User: A tyrosine on one helix of my target, a DinB-like domain-containing protein from Pirellulaceae, lies among the nonpolar side chains of a 72-residue minibinder. What does the surface around it want?

Target: MADAAQWELTKQRIAFTDQMFREFIDGLEPELWFRMPNEGVTHIAWQVGHVTLANYGLGMLRIRGKKAEDASLLPESYSQLFGRGSTPSTDQSIHPSIERMIEIYKQVNDQLLKEMEEYTLDQLDEPSLPEHPLFKTKFATLVFLPYHVMTHLGQMGLLRRLSGKPPLR

Starting binder: GATPPNDKELKLLKRIFKKLYPQVKKKMKDNGFEDDMFDEVMFEFAHKYFKENGLTDNLVMGFMLNLKDFLQ

Predicted structure:
């Protein structure tokens, strides 16, 4: 059973890591977004798109299912461009602009912060949608969400450092 | 939290990573998890370890933040 105190802490962690992510992407040099510094595996644009998609999935889709309104939150192309196992593309013409990607991230996370205040403990005790191999309840997926954001913040920091830039903070 | 781990904290976090890494790899092998599950499995072990040892949320955040650096 989800614990009310642990749920309040989880909401605080989600909000905190969202704030960190916004600060990072707002401060990041535009010229780095599509750069792969080495035999790199990703670039900044992919990282931002991936976190946007993952926060939608972990924080809303897996909790309350798909809604028709979700089509106005993020483009359908995000699954192909940024989904788990996707290959990052350096073709900027198939991506939204950098400004639009920042806007989409903020729009998705504004909605997440709003919706999570409506989730109930009974709902959070329900099984994950669809079944997850590790995170068996909706609560478990929400507990993971902020730490997933942290892993990708670390990867973006590494990409920036590999491009010869000083740390942002 | 908001501050990156200092050098002393990074040494602690890397020591914890080295302790957990073989357990994570064993869990992945035993369950047939592919490499793209590493972060989720490592989180499961780290979150439990930090809770059981009374370590702060700031350190858990710092651990996950530095995960790729520890793999280097």
């Amino acid at each position: 059973m989800a614990d009310a105190a642990q749920w309040e802490l989880t909401k605080q962690r989600i909000a905190f890591t969202d704030q960190m992510f916004r600060e990072f992407i707002d401060g990041l040099e535009p010229e780095l977004w599509f750069r792969m510094p080495n035999e790199g595996v990703t670039h900044i644009a992919w990282q931002v798109g991936h976190v946007t998609l993952a926060n939608y999935g972990l924080g809303m889709l897996r909790i309350r299912g798909k809604k028709a309104e979700d089509a106005s939150l993020l483009p359908e192309s995000y699954s192909q461009l940024f989904g788990r196992g996707s290959t990052p593309s350096t073709d900027q013409s198939i991506h939204p602009s950098i400004e639009r990607m920042i806007e989409i991230y903020k729009q998705v996370n504004d909605q997440l912060l709003k919706e999570m205040e409506e989730y109930t403990l009974d709902q959070l005790d329900e099984p994950s949608l669809p079944e997850h191999p590790l995170f068996k309840t909706k609560f478990a997926t929400l507990v993971f969400l902020p730490y997933h954001v942290m892993t990708h913040l670390g990867q973006m920091g590494l990409l920036r450092r590999l491009s010869g830039k000083p740390p942002l903070r | 939290g908001a501050t990156p781990p200092n050098d002393k904290e990074l040494k602690l976090l890397k020591r914890i990573f080295k302790k957990l890494y073989p357990q994570v790899k064993k869990k992945m092998k035993d369950n047939g998890f592919e490499d793209d599950m590493f972060d989720e499995v490592m989180f499961e072990f780290a979150h439990k370890y930090f809770k059981e040892n009374g370590l702060t949320d700031n350190l858990v955040m710092g651990f996950m933040l530095n995960l790729k650096d520890f793999l280097q």

Expert: That is the target's Y147, touched by binder residues F43, V60, M61 and M64. Around it, the target's R13, R84 and R161 form salt bridges with the binder's D57, E40 and D69. All structures and outcomes here are computed predictions, with no experiment behind them.

User: The first step is G1→L, where the binder's glycine only grazes the target's F16. Does it undermine what the starting design does well?

Expert: No, it is predicted to keep pace. Leucine rests against F16, but a contact at a mobile chain end may be worth little. The starting design remains the current lead.

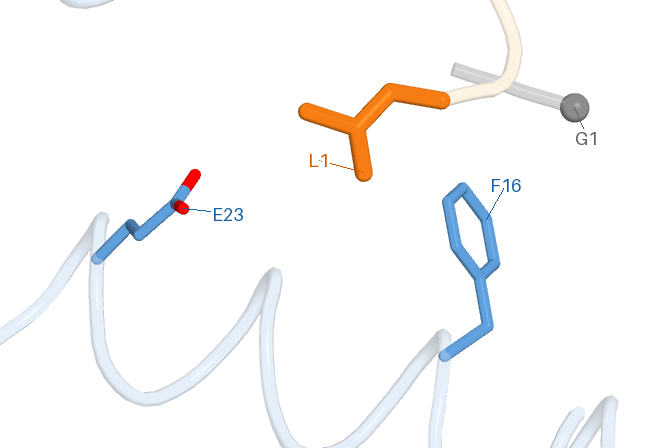
G1→L near target F16 and E23, with the old binder overlaid on the new pose, the old side chain gray, the new orange and target residues blue. These views use one predicted model apiece and draw its polar contacts as dashes; some don't hold up in repeat predictions, and the text doesn't count them.

User: D57 pairs with the target's R13, and K68 touches its Q155. With D57→W and K68→Q, is binding tightened or loosened?

Expert: Seemingly neither, as modelled, so neither is kept. Tryptophan meets target R13, F16 and Y147, hydrogen-bonding to the tyrosine, while glutamine touches Q155 and L158. Losing the salt bridge and some packing by binder M61 and M64 may offset this.

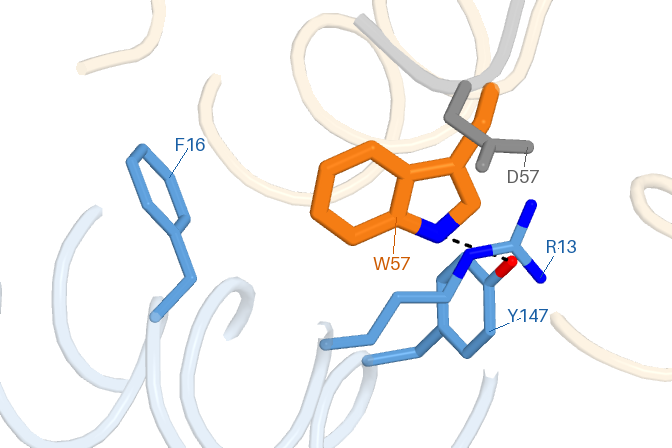
D57→W with target R13, F16 and Y147.

User: Say we engineer P4→Y into the binder's opening loop, where proline hardly reaches the target's R169. Gain, loss or no real change?

Expert: A predicted gain, and this becomes the current lead. Tyrosine lies against target M20 and R169, probably because its ring spans a gap that proline cannot.

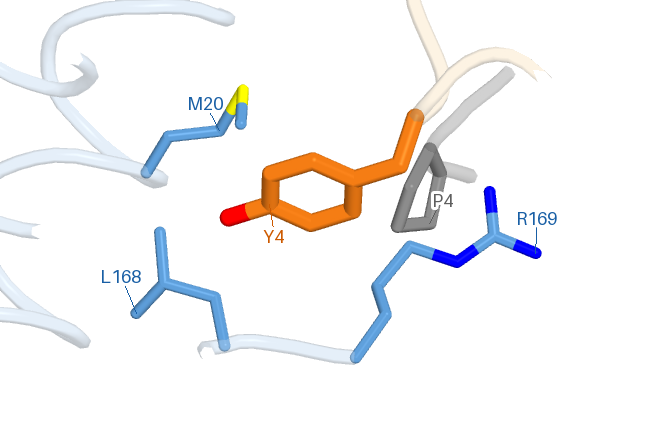
P4→Y with target M20, L168 and R169.

User: Y4 now touches target M20 and R169, and F33 sits on target P133 and L134. Can I order Y4→L with F33→Y without losing binding?

Expert: Yes, binding is expected to hold steady, though the current lead stays. Leucine keeps only R169, Y33 covers the same pair, and binder M37 leaves P133. Together, these bulky replacements seem adequate.

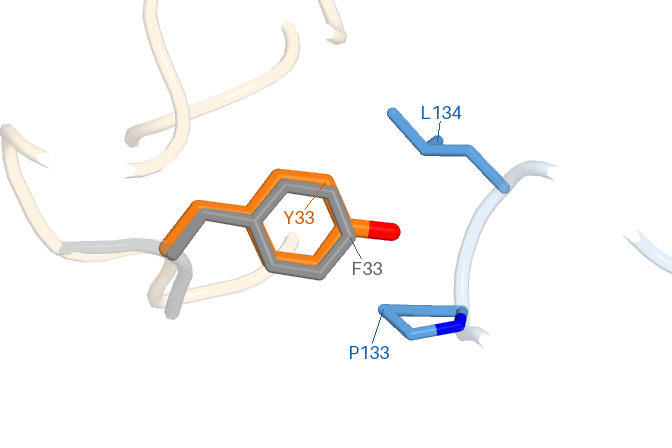
F33→Y with target P133 and L134.

User: Does F33→V, replacing the ring on target P133 and L134, undermine the current lead?

Expert: Yes, predicted binding suffers, so F33 stays. Valine makes no lasting contact and binder M37 loses P133, although binder E44 picks up target F135. Valine is probably too short to reach this loop.

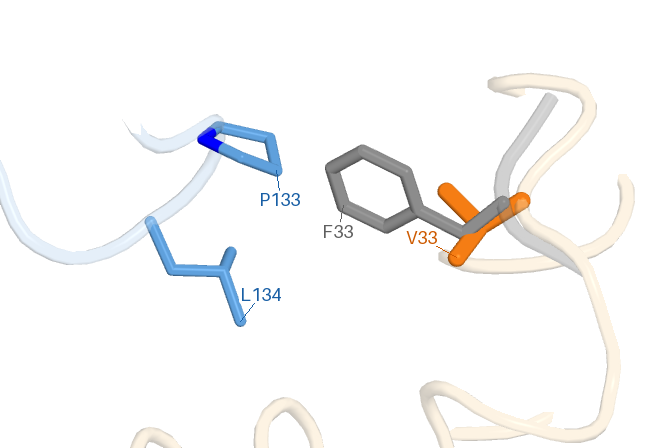
F33→V with target P133 and L134.

User: In the current lead, A2 has no stable hold on the target. Does A2→F tighten or loosen binding?

Expert: It tightens it, by the look of the prediction, and is carried forward. The ring settles against target F16, M20 and M150. Covering that nonpolar patch likely outweighs binder Y4 losing M20 and binder M61 losing R13 and T17.

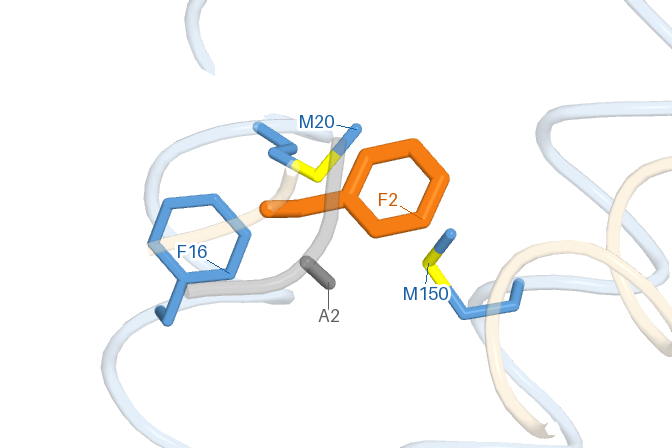
A2→F with target F16, M20 and M150.

User: V60 touches the target's Y147, and K68 now lies along its Q155 and L158. Say we introduce V60→L and K68→A. Gain, loss or no real change?

Expert: A computed gain, and both join the current lead. Leucine keeps Y147 and alanine keeps only Q155, while binder M61 regains R13 and binder M37 and L65 shed some packing. Leucine may fit the tyrosine better, or removing lysine may ease repulsion from target arginines, but neither mutation can be credited alone.

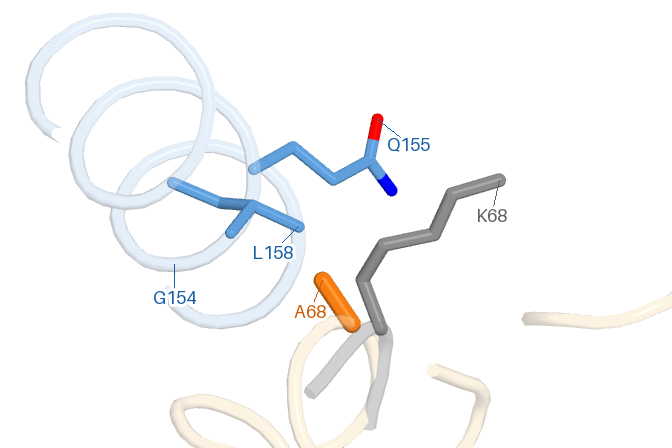
K68→A with target G154, Q155 and L158.

User: G1 still only brushes the target's F16. Can I order G1→I without worrying?

Expert: Yes, predicted binding holds. Isoleucine scarcely reaches F16 either, so it seems to add nothing. Glycine stays.

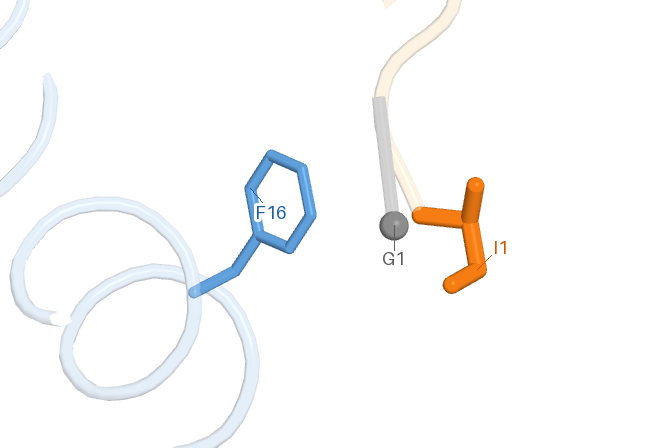
G1→I with target F16.

User: In the current lead, D39 hydrogen-bonds to target T151, and L60 touches target Y147. Do D39→E and L60→I undermine that design?

Expert: No, they keep pace in the prediction, and are not adopted. Glutamate hydrogen-bonds to target H148, H152 and Q155, and isoleucine keeps Y147. The cost of stripping water from polar groups, plus lost packing by binder M61 and M64, may cancel the new bonds.

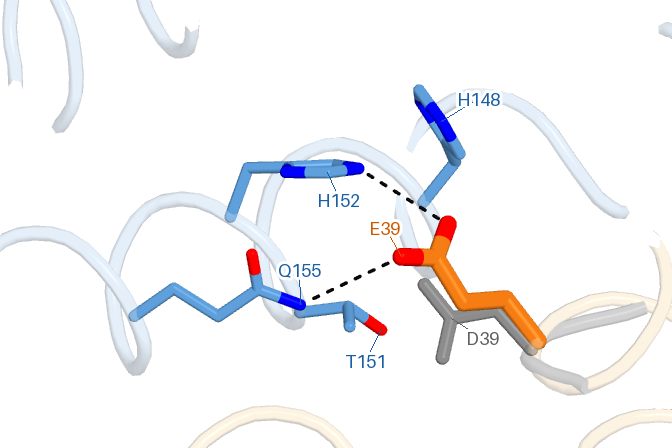
D39→E with target H148, T151, H152 and Q155.

User: L65 rests on the target's M150 and L153. With L65→Q, is binding tighter or looser?

Expert: Apparently neither, as computed, and leucine stays. Glutamine loses L153 but keeps M150, which may be enough here.

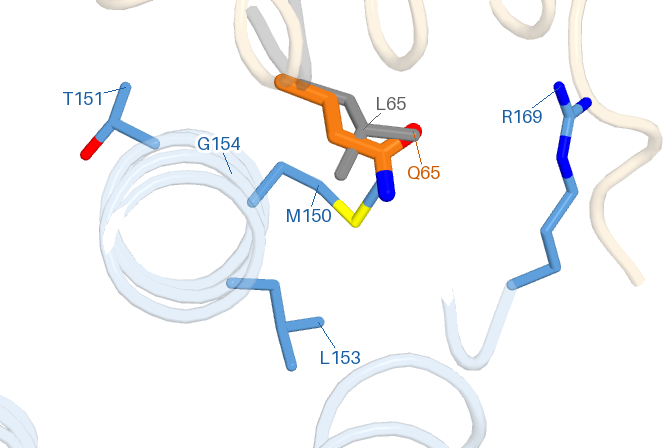
L65→Q with target M150, T151, L153, G154 and R169.

User: Suppose the next step is F43→Y, at the ring nestled among target F135, F144 and Y147. Gain, loss or no real change?

Expert: No real change is predicted, so F43 remains. Tyrosine keeps those aromatic partners, suggesting that the ring is what counts, although binder D39 loses its hydrogen bond to T151 and binder V41 leaves L134.

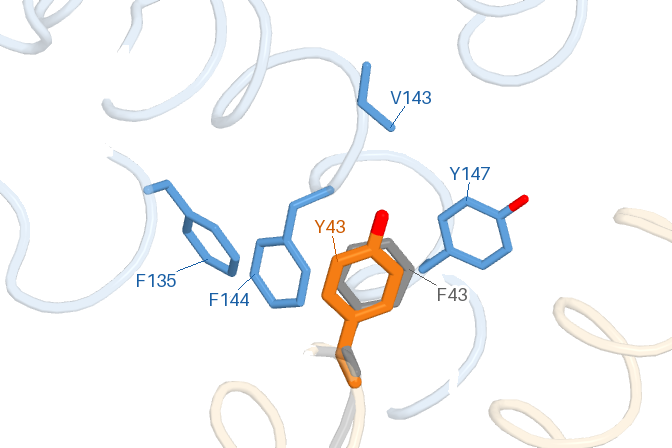
F43→Y with target F135, V143, F144 and Y147.

User: D36 holds the target's R84 by a salt bridge and a backbone hydrogen bond, and M37 touches its L134. Can I safely order D36→E with M37→E?

Expert: Yes, binding is expected to stay level, and the current lead stands. E36 lies against target R84 and G85, while E37 takes over the salt bridge, perhaps compensating. Binder D39 and M64 lose target T151 at no evident net cost.

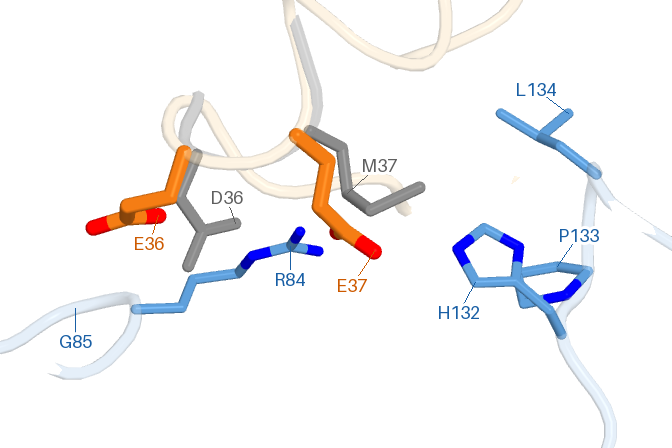
D36→E and M37→E with target R84, G85, H132, P133 and L134.

User: L67 only skims the target's T151. Does L67→I undermine anything?

Expert: No, modelled binding keeps pace. Isoleucine is just as peripheral, which probably makes its shape unimportant. Leucine is retained.

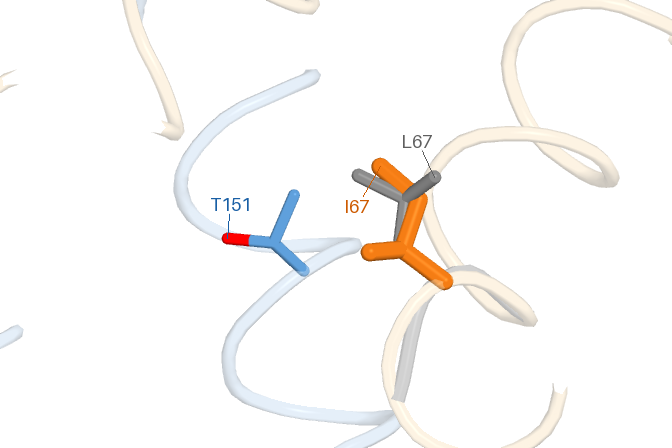
L67→I with target T151.

User: The binder's terminal Q72 leans on target L158. Does Q72→P tighten or loosen binding?

Expert: Neither, going by the prediction, and glutamine stays. Proline has no persistent contact, suggesting that this chain end contributes little.

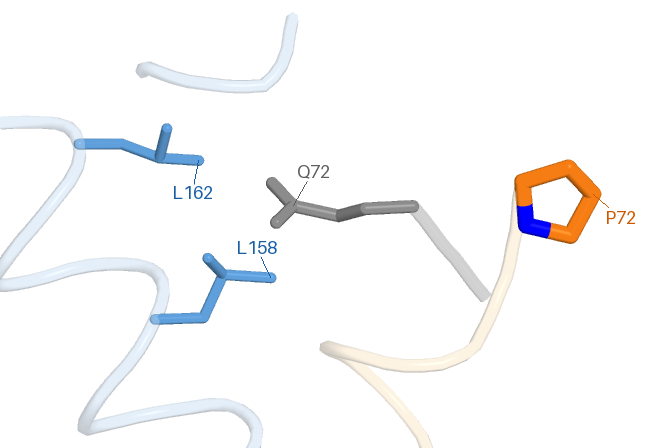
Q72→P with target L158 and L162.

User: G1 and H47 make only glancing contact with target F16 and V143, respectively. Would G1→M with H47→Q bring a gain, a loss or no real change?

Expert: No real change in computed binding, so neither is kept. Methionine reaches F16, seemingly to as little effect as leucine, and glutamine still hardly meets V143.

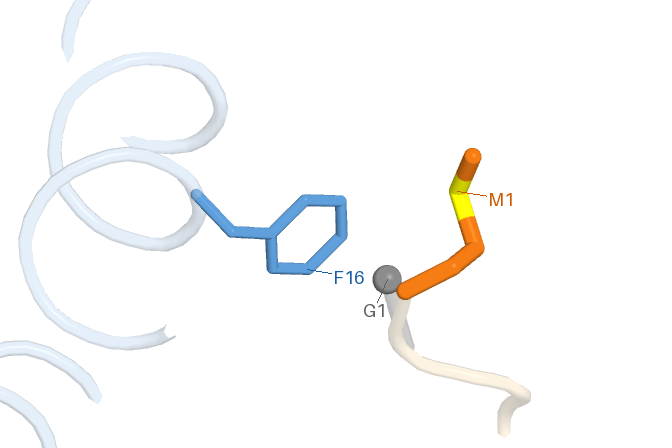
G1→M with target F16.

User: D69 forms a salt bridge with the target's R161. Can I order D69→E without losing binding?

Expert: Yes, it is predicted to hold steady. Glutamate makes the same bridge, the flexible arginine presumably accommodating its extra length. Aspartate stays.

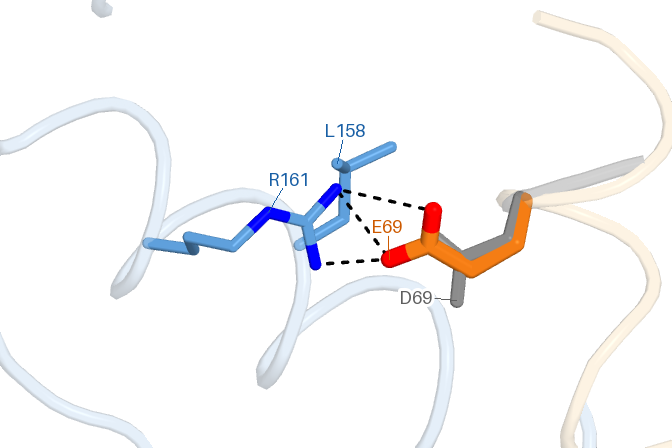
D69→E with target L158 and R161.

User: Which design comes out best, and what does this target want?

Expert: The best carries A2→F, P4→Y, V60→L and K68→A. It is predicted to bind far better than the start, with a confidently modelled interface.

Final binder: GFTYPNDKELKLLKRIFKKLYPQVKKKMKDNGFEDDMFDEVMFEFAHKYFKENGLTDNLLMGFMLNLADFLQ

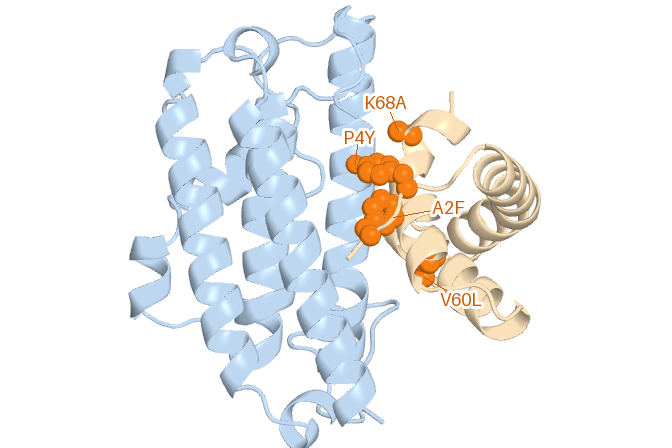
The whole final complex, with the target pale blue, the binder pale orange and side chains that differ from the start as orange spheres.

The predictions favor broad nonpolar coverage. In the binder's loops, that means an aromatic ring at position 2 for target F16, M20 and M150, a bulky side chain at 4 for R169, and a ring at 33 for P133 and L134. On the binder's helices, an aromatic at 43 joins L60, M61 and M64 around the target's Y147, with leucine at 60 and a small alanine at 68 favored as a pair. Acidic binder residues at 36, 40, 57 and 69 meet the target's arginines, though some rearrangement there is tolerated.

The change to avoid is shrinking binder position 33 to a short side chain such as valine. Enlarging position 1, or making conservative swaps at 43, 67 or 69, brings no predicted benefit.